Scientist: How does a binder grip a surface where small nonpolar side chains and exposed backbone lie among charged residues? That is the problem at this site on an Aeropyrum class II aldolase protein.

The target sequence is: MFYPPRGPIDKSVMADVAEALKTLYERGLVQAMGGNVSALHNGLVYLSPTRVFRGRLSWMDVAVMRLDGSVVRGRPSSEWRMHIAIYRRLDGIAAVVHAHPPALLGADSTGLRLNPSLLMEAEATVGCVAGVPRVKPGTWELAEAVATALEASGCRAAVLRNHGVVAVGRSLWEALDMAEAVEDLARISLYQRLGGGGV

The starting 79-residue minibinder is: SASEYFARFSRDTQREFLKLFLLYVKQNPEAFRELRANADLLRDPDELSDEQLDERLAIAYREMKAHPDIFPNWDFPDR

Computed backbone of the complex, before any changes:
Amino acid sequence: MFYPPRGPIDKSVMADVAEALKTLYERGLVQAMGGNVSALHNGLVYLSPTRVFRGRLSWMDVAVMRLDGSVVRGRPSSEWRMHIAIYRRLDGIAAVVHAHPPALLGADSTGLRLNPSLLMEAEATVGCVAGVPRVKPGTWELAEAVATALEASGCRAAVLRNHGVVAVGRSLWEALDMAEAVEDLARISLYQRLGGGGV
Amino acid sequence: SASEYFARFSRDTQREFLKLFLLYVKQNPEAFRELRANADLLRDPDELSDEQLDERLAIAYREMKAHPDIFPNWDFPDR
Repeated sequence: MFYPPRGPIDKSVMADVAEALKTLYERGLVQAMGGNVSALHNGLVYLSPTRVFRGRLSWMDVAVMRLDGSVVRGRPSSEWRMHIAIYRRLDGIAAVVHAHPPALLGADSTGLRLNPSLLMEAEATVGCVAGVPRVKPGTWELAEAVATALEASGCRAAVLRNHGVVAVGRSLWEALDMAEAVEDLARISLYQRLGGGGV
Repeated sequence: SASEYFARFSRDTQREFLKLFLLYVKQNPEAFRELRANADLLRDPDELSDEQLDERLAIAYREMKAHPDIFPNWDFPDR
């Protein structure tokens, strides 16, 4: 009988993942049960849970997975495949944030292109934003498409058509900052369209 | 060039890239009507020989550069 290893689960990483997702919820970047966040630490993926109210999220709710997709504990997000695919394909990435930012969704729905080069701060923080076509959530097809777009483009953020954003970083806070910066870029781009688009 | 760009990636990554390109083709039928008319160009990338994969990646590279409205922020090296 296989018995999962009792390797050292780091509760501080669990707490950080829970805090990052709660922060996204508090800032209006995810809905009450939306979004997912993970960190890679010592070969383990600490991934936010499926179906837990983000306003009451506890570190104890955070799932732990191996990179082979096996679950060590908890009930990971339905997007666990996307997080795993990213860590397998992208060297040096230790955090993934998936959010549903309203301005980004608005910009995406109208076909508005995000161009970080329009603003010095967006260029410095974001750099570039990859695109991913519409694909069914919770599938390996979406997971591989996102990982491929990030790997091929070299960008650390991808806009998922009609869905949201994925941001990656060397730390949770770097990935969180990227997700917020993409939303700020989207908001600014929409403002430019209103101001420059005329009536 | 296409060959220089894709040489950085494994064959597995190259097949996944072509799958991603074909998703764009499927979702933009008017822009790719001529390409979509050739069923051979729509074959599953996992079924391609390495030589066929190279040929298809060259096509994808040119099409993505030619359609920046469809492929925003895909910054390929200049020729």

Colleague: Every structure and outcome we discuss is a prediction from a structural model, plausible but unverified by measurement.

Scientist: In the binder's first helix, Tyr5 hydrogen-bonds to the backbone of target Ala152. Does Tyr5Leu reduce the predicted affinity?

Colleague: Yes, it reduces it. Leucine makes no steady contact. Binder Pro72 and Trp74 gain hydrogen bonds, but these apparently cannot make up for the tyrosine.

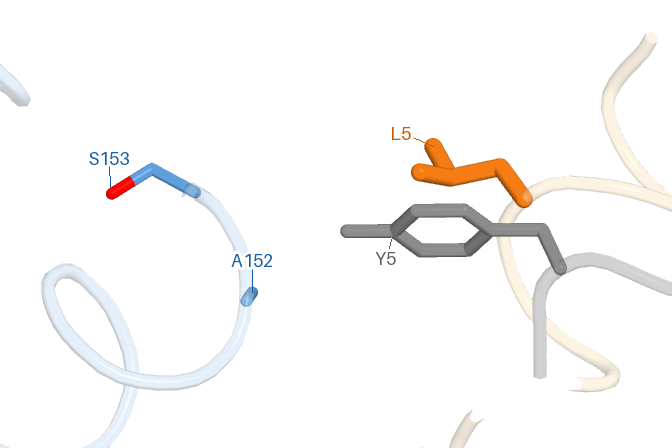
Tyr5Leu is shown near target Ala152 and Ser153, with the old side chain gray, the new one orange and target residues blue. Dashes in these pictures mark polar contacts in a single prediction; the discussion ignores those that don't recur across predictions.

Scientist: Tyr5Phe/Gln27Trp also changes Gln27, in the binder's second helix, which rests against target Arg134 and hydrogen-bonds to its backbone. Does this make a weaker binder?

Colleague: Yes, weaker in the model. Trp27 preserves those contacts and binder Leu23 reaches target Val135, but Phe5 only grazes Ala152. The missing hydroxyl is a plausible cause, though neither mutation is isolated.

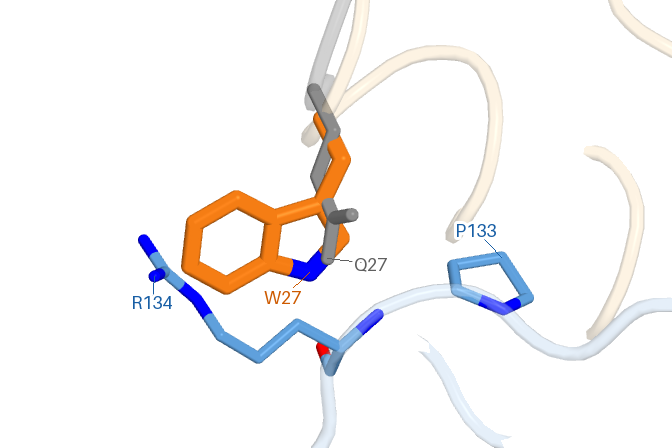
Gln27Trp is shown beside target Pro133 and Arg134.

Scientist: On that second helix, Leu20 touches target Pro133, Thr148 and Ala149, while Tyr24 touches Pro133 and hydrogen-bonds to target Gly131's backbone. Does Leu20Ile/Tyr24Val bind more tightly than the incumbent, still our starting design?

Colleague: No, it is predicted to bind far less tightly, with no reliable placement on the target. Both replacements branch near the backbone, which may disturb the helix or its fit.

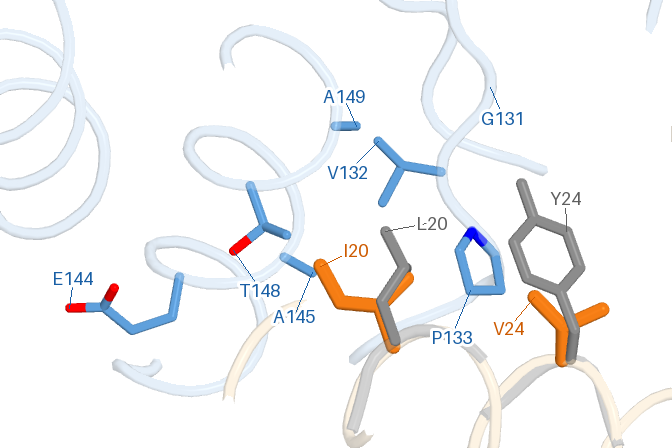
Leu20Ile/Tyr24Val is laid onto the earlier pose, near target Gly131, Pro133, Thr148 and Ala149.

Scientist: In the same helix, Thr13 hydrogen-bonds to target Glu151 and Phe17 covers target Ala152. How does Thr13Asn/Phe17Arg stack up against the incumbent?

Colleague: Far behind on predicted binding, without a convincing docked arrangement. Burying arginine's charge against alanine is probably costly, although the asparagine may contribute.

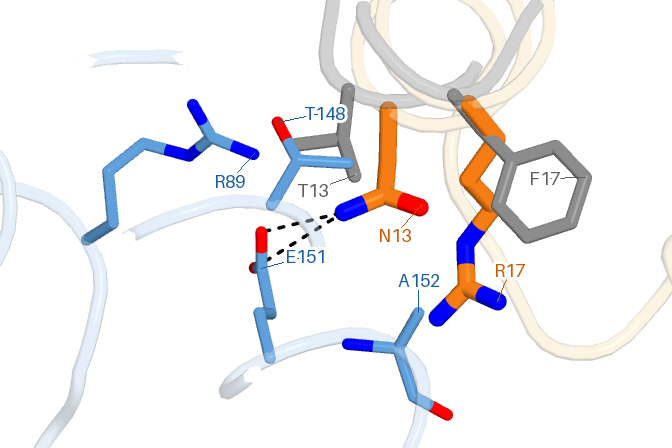
Thr13Asn/Phe17Arg is shown with target Arg89, Thr148, Glu151 and Ala152.

Scientist: Return to binder Tyr24, against target Gly131 and Pro133. Does Tyr24Arg alone reduce affinity?

Colleague: Yes, predicted affinity falls sharply, and the binder's position becomes uncertain. A long, charged side chain may be unwelcome here, particularly with target Arg134 nearby.

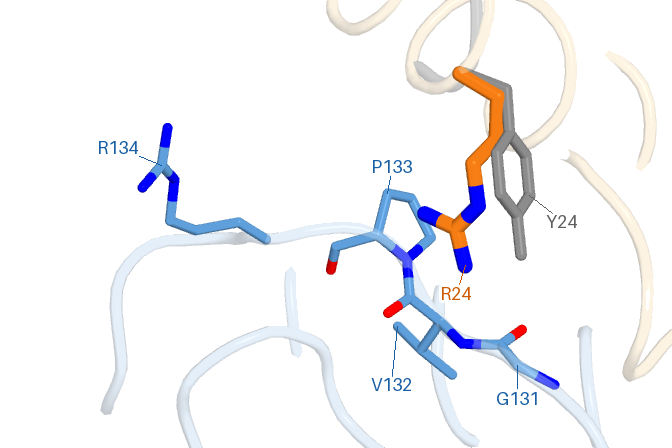
Tyr24Arg is laid onto the earlier pose beside target Gly131, Val132, Pro133 and Arg134.

Scientist: Binder Glu16, in the second helix, touches target Thr148 and lies near target Glu144. The binder's loop residue Asn73 hydrogen-bonds to the target backbone at Leu114 and Val129. Does Glu16Gln/Asn73Ala make a weaker binder?

Colleague: No, a stronger one by prediction, and it becomes the incumbent. Gln16 lies against target Glu144 and Thr148, and Ala73 against target Val129 and Ala130. Relieving repulsion between the glutamates could help, as could the loop's nonpolar contact, but their contributions cannot be separated.

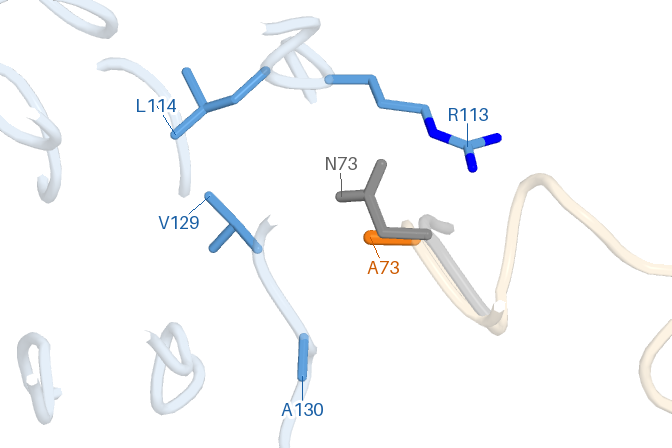
Asn73Ala is shown with target Arg113, Leu114, Val129 and Ala130.

Scientist: Phe9, in a binder loop, leans on target Glu151 and Ala152, and binder Gln27 holds target Arg134's backbone. Does Phe9Trp/Gln27Leu bind more tightly than the new incumbent?

Colleague: No, far less tightly in the model, which finds no dependable pose. Leucine's side chain cannot hydrogen-bond, and tryptophan may be too bulky for its spot.

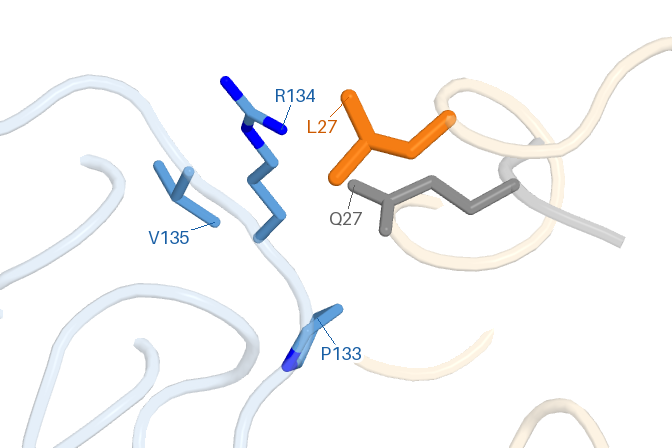
Gln27Leu is shown beside target Pro133, Arg134 and Val135.

Scientist: Glu51, in the binder's fourth helix, has no lasting contact with the target. How does Glu51Ala stack up?

Colleague: Roughly level on predicted binding, so the incumbent stays. Alanine makes no steady contact either, which probably explains the indifference.

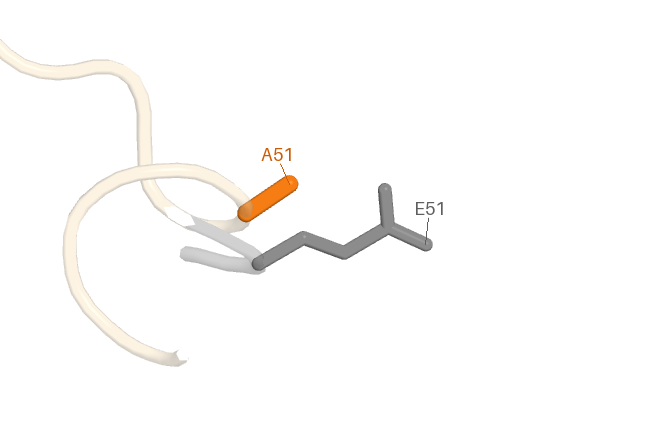
Glu51Ala is shown with no target residue close enough to draw.

Scientist: Phe9Lys/Gln27Asp puts charges where the binder's phenylalanine meets target Glu151 and Ala152 and its glutamine meets target Arg134. Does that reduce affinity?

Colleague: Yes, the computed affinity drops. Asp27 touches target Pro133 and forms a salt bridge with target Arg161, but lacks the bond to Arg134. Lys9 merely brushes Ala152, and binder Thr13 lets go of Glu151. Those losses seem to outweigh the salt bridge and new packing by binder Leu23 and Pro72.

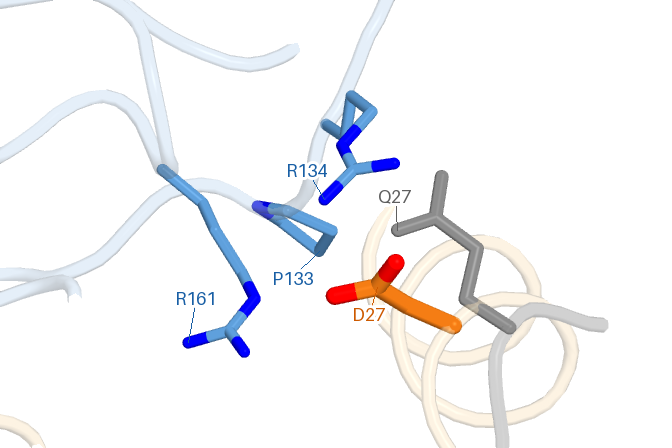
Gln27Asp is shown with target Pro133, Arg134 and Arg161.

Scientist: In the binder's loop, Ala73 touches target Val129 and Ala130, and Trp74 sits on target Ala149 and Ala152. Does Ala73Gly/Trp74Phe make a weaker binder?

Colleague: No, this candidate is predicted to be stronger and takes over as incumbent. Gly73 only skims the surface, while Phe74 meets target Ala152 and Ser153. Binder Pro72 now nestles against target Gly131 with a backbone-to-backbone hydrogen bond, and binder Gln27 reaches target Pro133. Together, the smaller residues may let the loop settle against the target's strand.

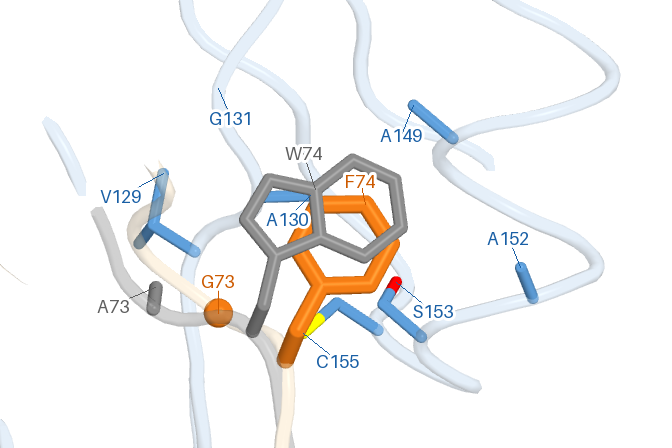
Ala73Gly/Trp74Phe is shown near target Val129, Ala130, Gly131, Ala149, Ala152 and Ser153.

Scientist: Tyr5Leu/Pro72Ala replaces that proline on target Gly131 and the tyrosine bonded to target Ala152. Does it bind more tightly than the incumbent?

Colleague: No, it is expected to bind much less tightly. Leu5 again has no steady contact, and Ala72 touches target Arg113 instead of Gly131. The drop exceeds that for Tyr5Leu alone, suggesting that proline's rigidity helps position the loop, though the parent designs differ.

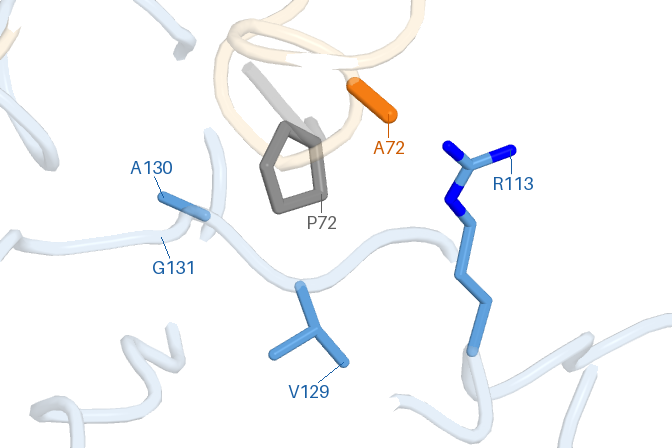
Pro72Ala is shown with target Arg113, Val129, Ala130 and Gly131.

Scientist: Binder Tyr24 now hydrogen-bonds to the target backbone at Gly131 and Val132 and rests on Pro133. How does Tyr24Ser stack up?

Colleague: Ahead on predicted binding, so it is carried forward. Serine scarcely reaches Pro133, but the backbone of binder Ile70 gains a hydrogen bond to target Arg161. The local contacts don't explain the gain. Perhaps a small polar residue permits an adjustment that long arginine or branched valine does not, though those appear in an earlier design, and valine alongside another mutation.

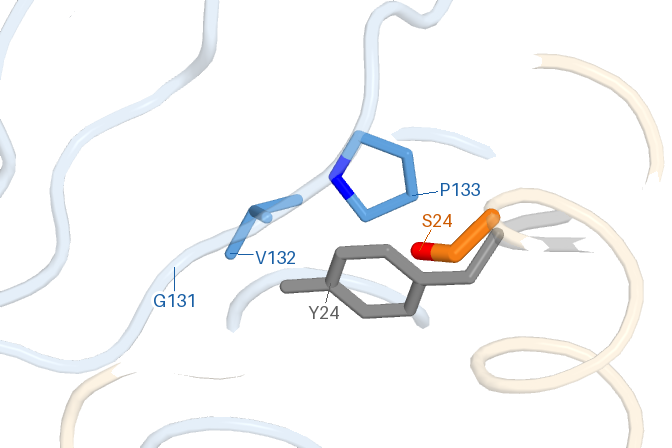
Tyr24Ser is shown beside target Gly131, Val132 and Pro133.

Scientist: Binder Gln27 touches target Pro133 and Arg134 and still bonds to the latter's backbone. Does Gln27Phe reduce affinity?

Colleague: Yes, the predicted loss is large. Phenylalanine keeps only the packing against Arg134. Elsewhere, binder Leu20 and Asp69 gain contacts, while binder Phe17 loses target Thr148 and binder Phe74 loses target Ala149. Glutamine's hydrogen bond probably helps seat the helix.

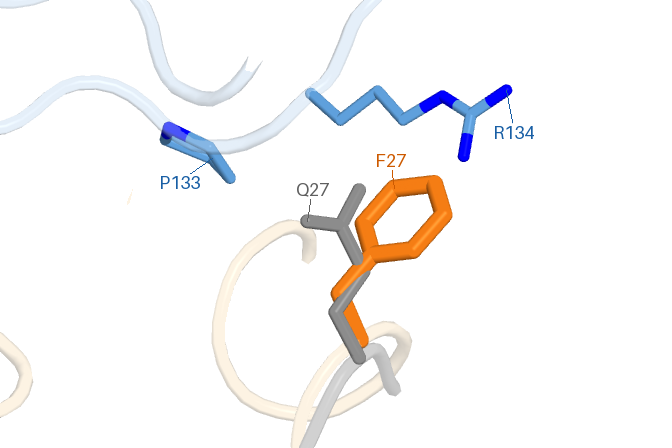
Gln27Phe is shown beside target Pro133 and Arg134.

Scientist: Binder Tyr5 bonds to target Ala152, and binder Phe9 covers both that alanine and target Glu151. Does Tyr5Phe/Phe9Trp make a weaker binder?

Colleague: Yes, weaker by prediction. Phe5 hardly touches Ala152, and Trp9 keeps Ala152 but loses Glu151. Either could be responsible, but keeping both positions aromatic appears insufficient.

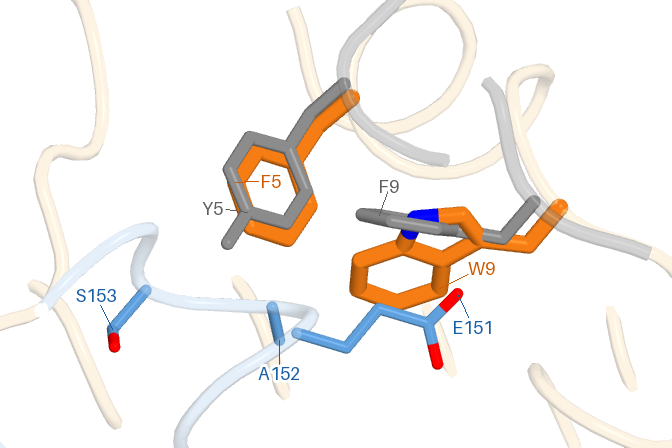
Tyr5Phe/Phe9Trp is shown with target Glu151, Ala152 and Ser153.

Scientist: Binder Phe74 now spans target Ala149, Ala152 and Ser153. Does the Phe74Leu candidate bind more tightly than the incumbent?

Colleague: No, less tightly in the model. Leucine loses Ala149, and although binder Leu20 gains target Thr148, the loop's backbone bonds to target Arg161 and Gly131 disappear. The phenyl ring may be the size that braces this loop.

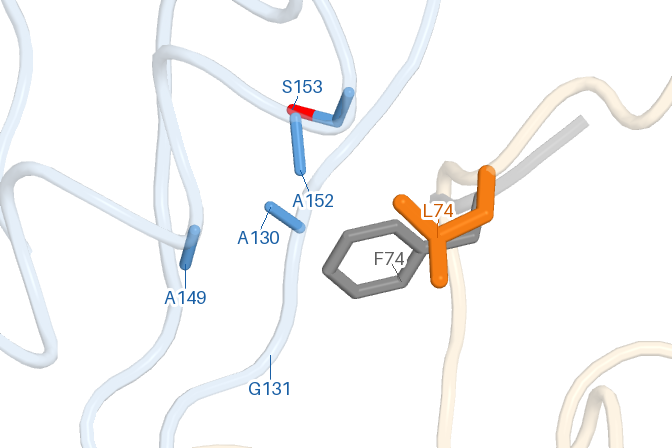
Phe74Leu is shown near target Gly131, Ala149, Ala152 and Ser153.

Scientist: Which design comes out best overall?

Colleague: The one carrying Glu16Gln/Tyr24Ser/Asn73Gly/Trp74Phe. It is predicted to bind far better than the start, with a confidently modelled interface.

Its sequence is: SASEYFARFSRDTQRQFLKLFLLSVKQNPEAFRELRANADLLRDPDELSDEQLDERLAIAYREMKAHPDIFPGFDFPDR

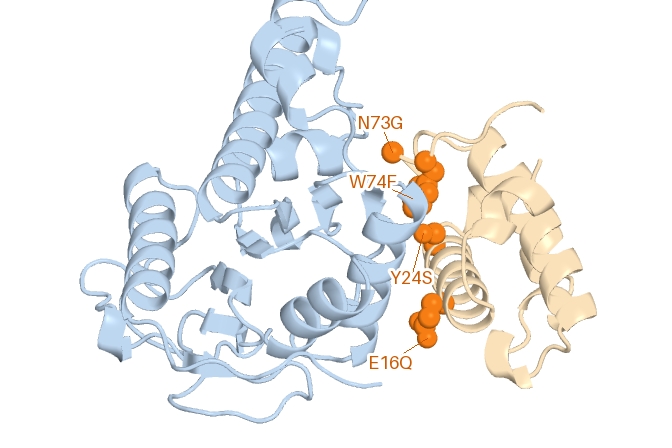
The final complex shows the target in pale blue and the binder in pale orange, with side chains that differ from the start as orange spheres.

Scientist: So what does this target want from a binder?

Colleague: The predictions favor nonpolar cover over target Pro133, Ala149 and Ala152, supplied by binder Phe9, Phe17, Leu20, Leu23 and Phe74. They also favor hydrogen bonds to the target's backbone, from binder Tyr5 to Ala152, Gln27 to Arg134 and Pro72 to Gly131. Small, polar serine suits binder position 24. Neutral glutamine at 16 and glycine at 73 also appear welcome, though each arrives in a paired mutation.

On the binder, the predictions argue against leucine at 5 or 74, arginine at 24 and phenylalanine at 27. Less directly, they discourage charge at 9 or 17, extra bulk at 9 and replacing Pro72. Overall, they favor side chains sized to fit this surface while keeping its backbone hydrogen bonds within reach.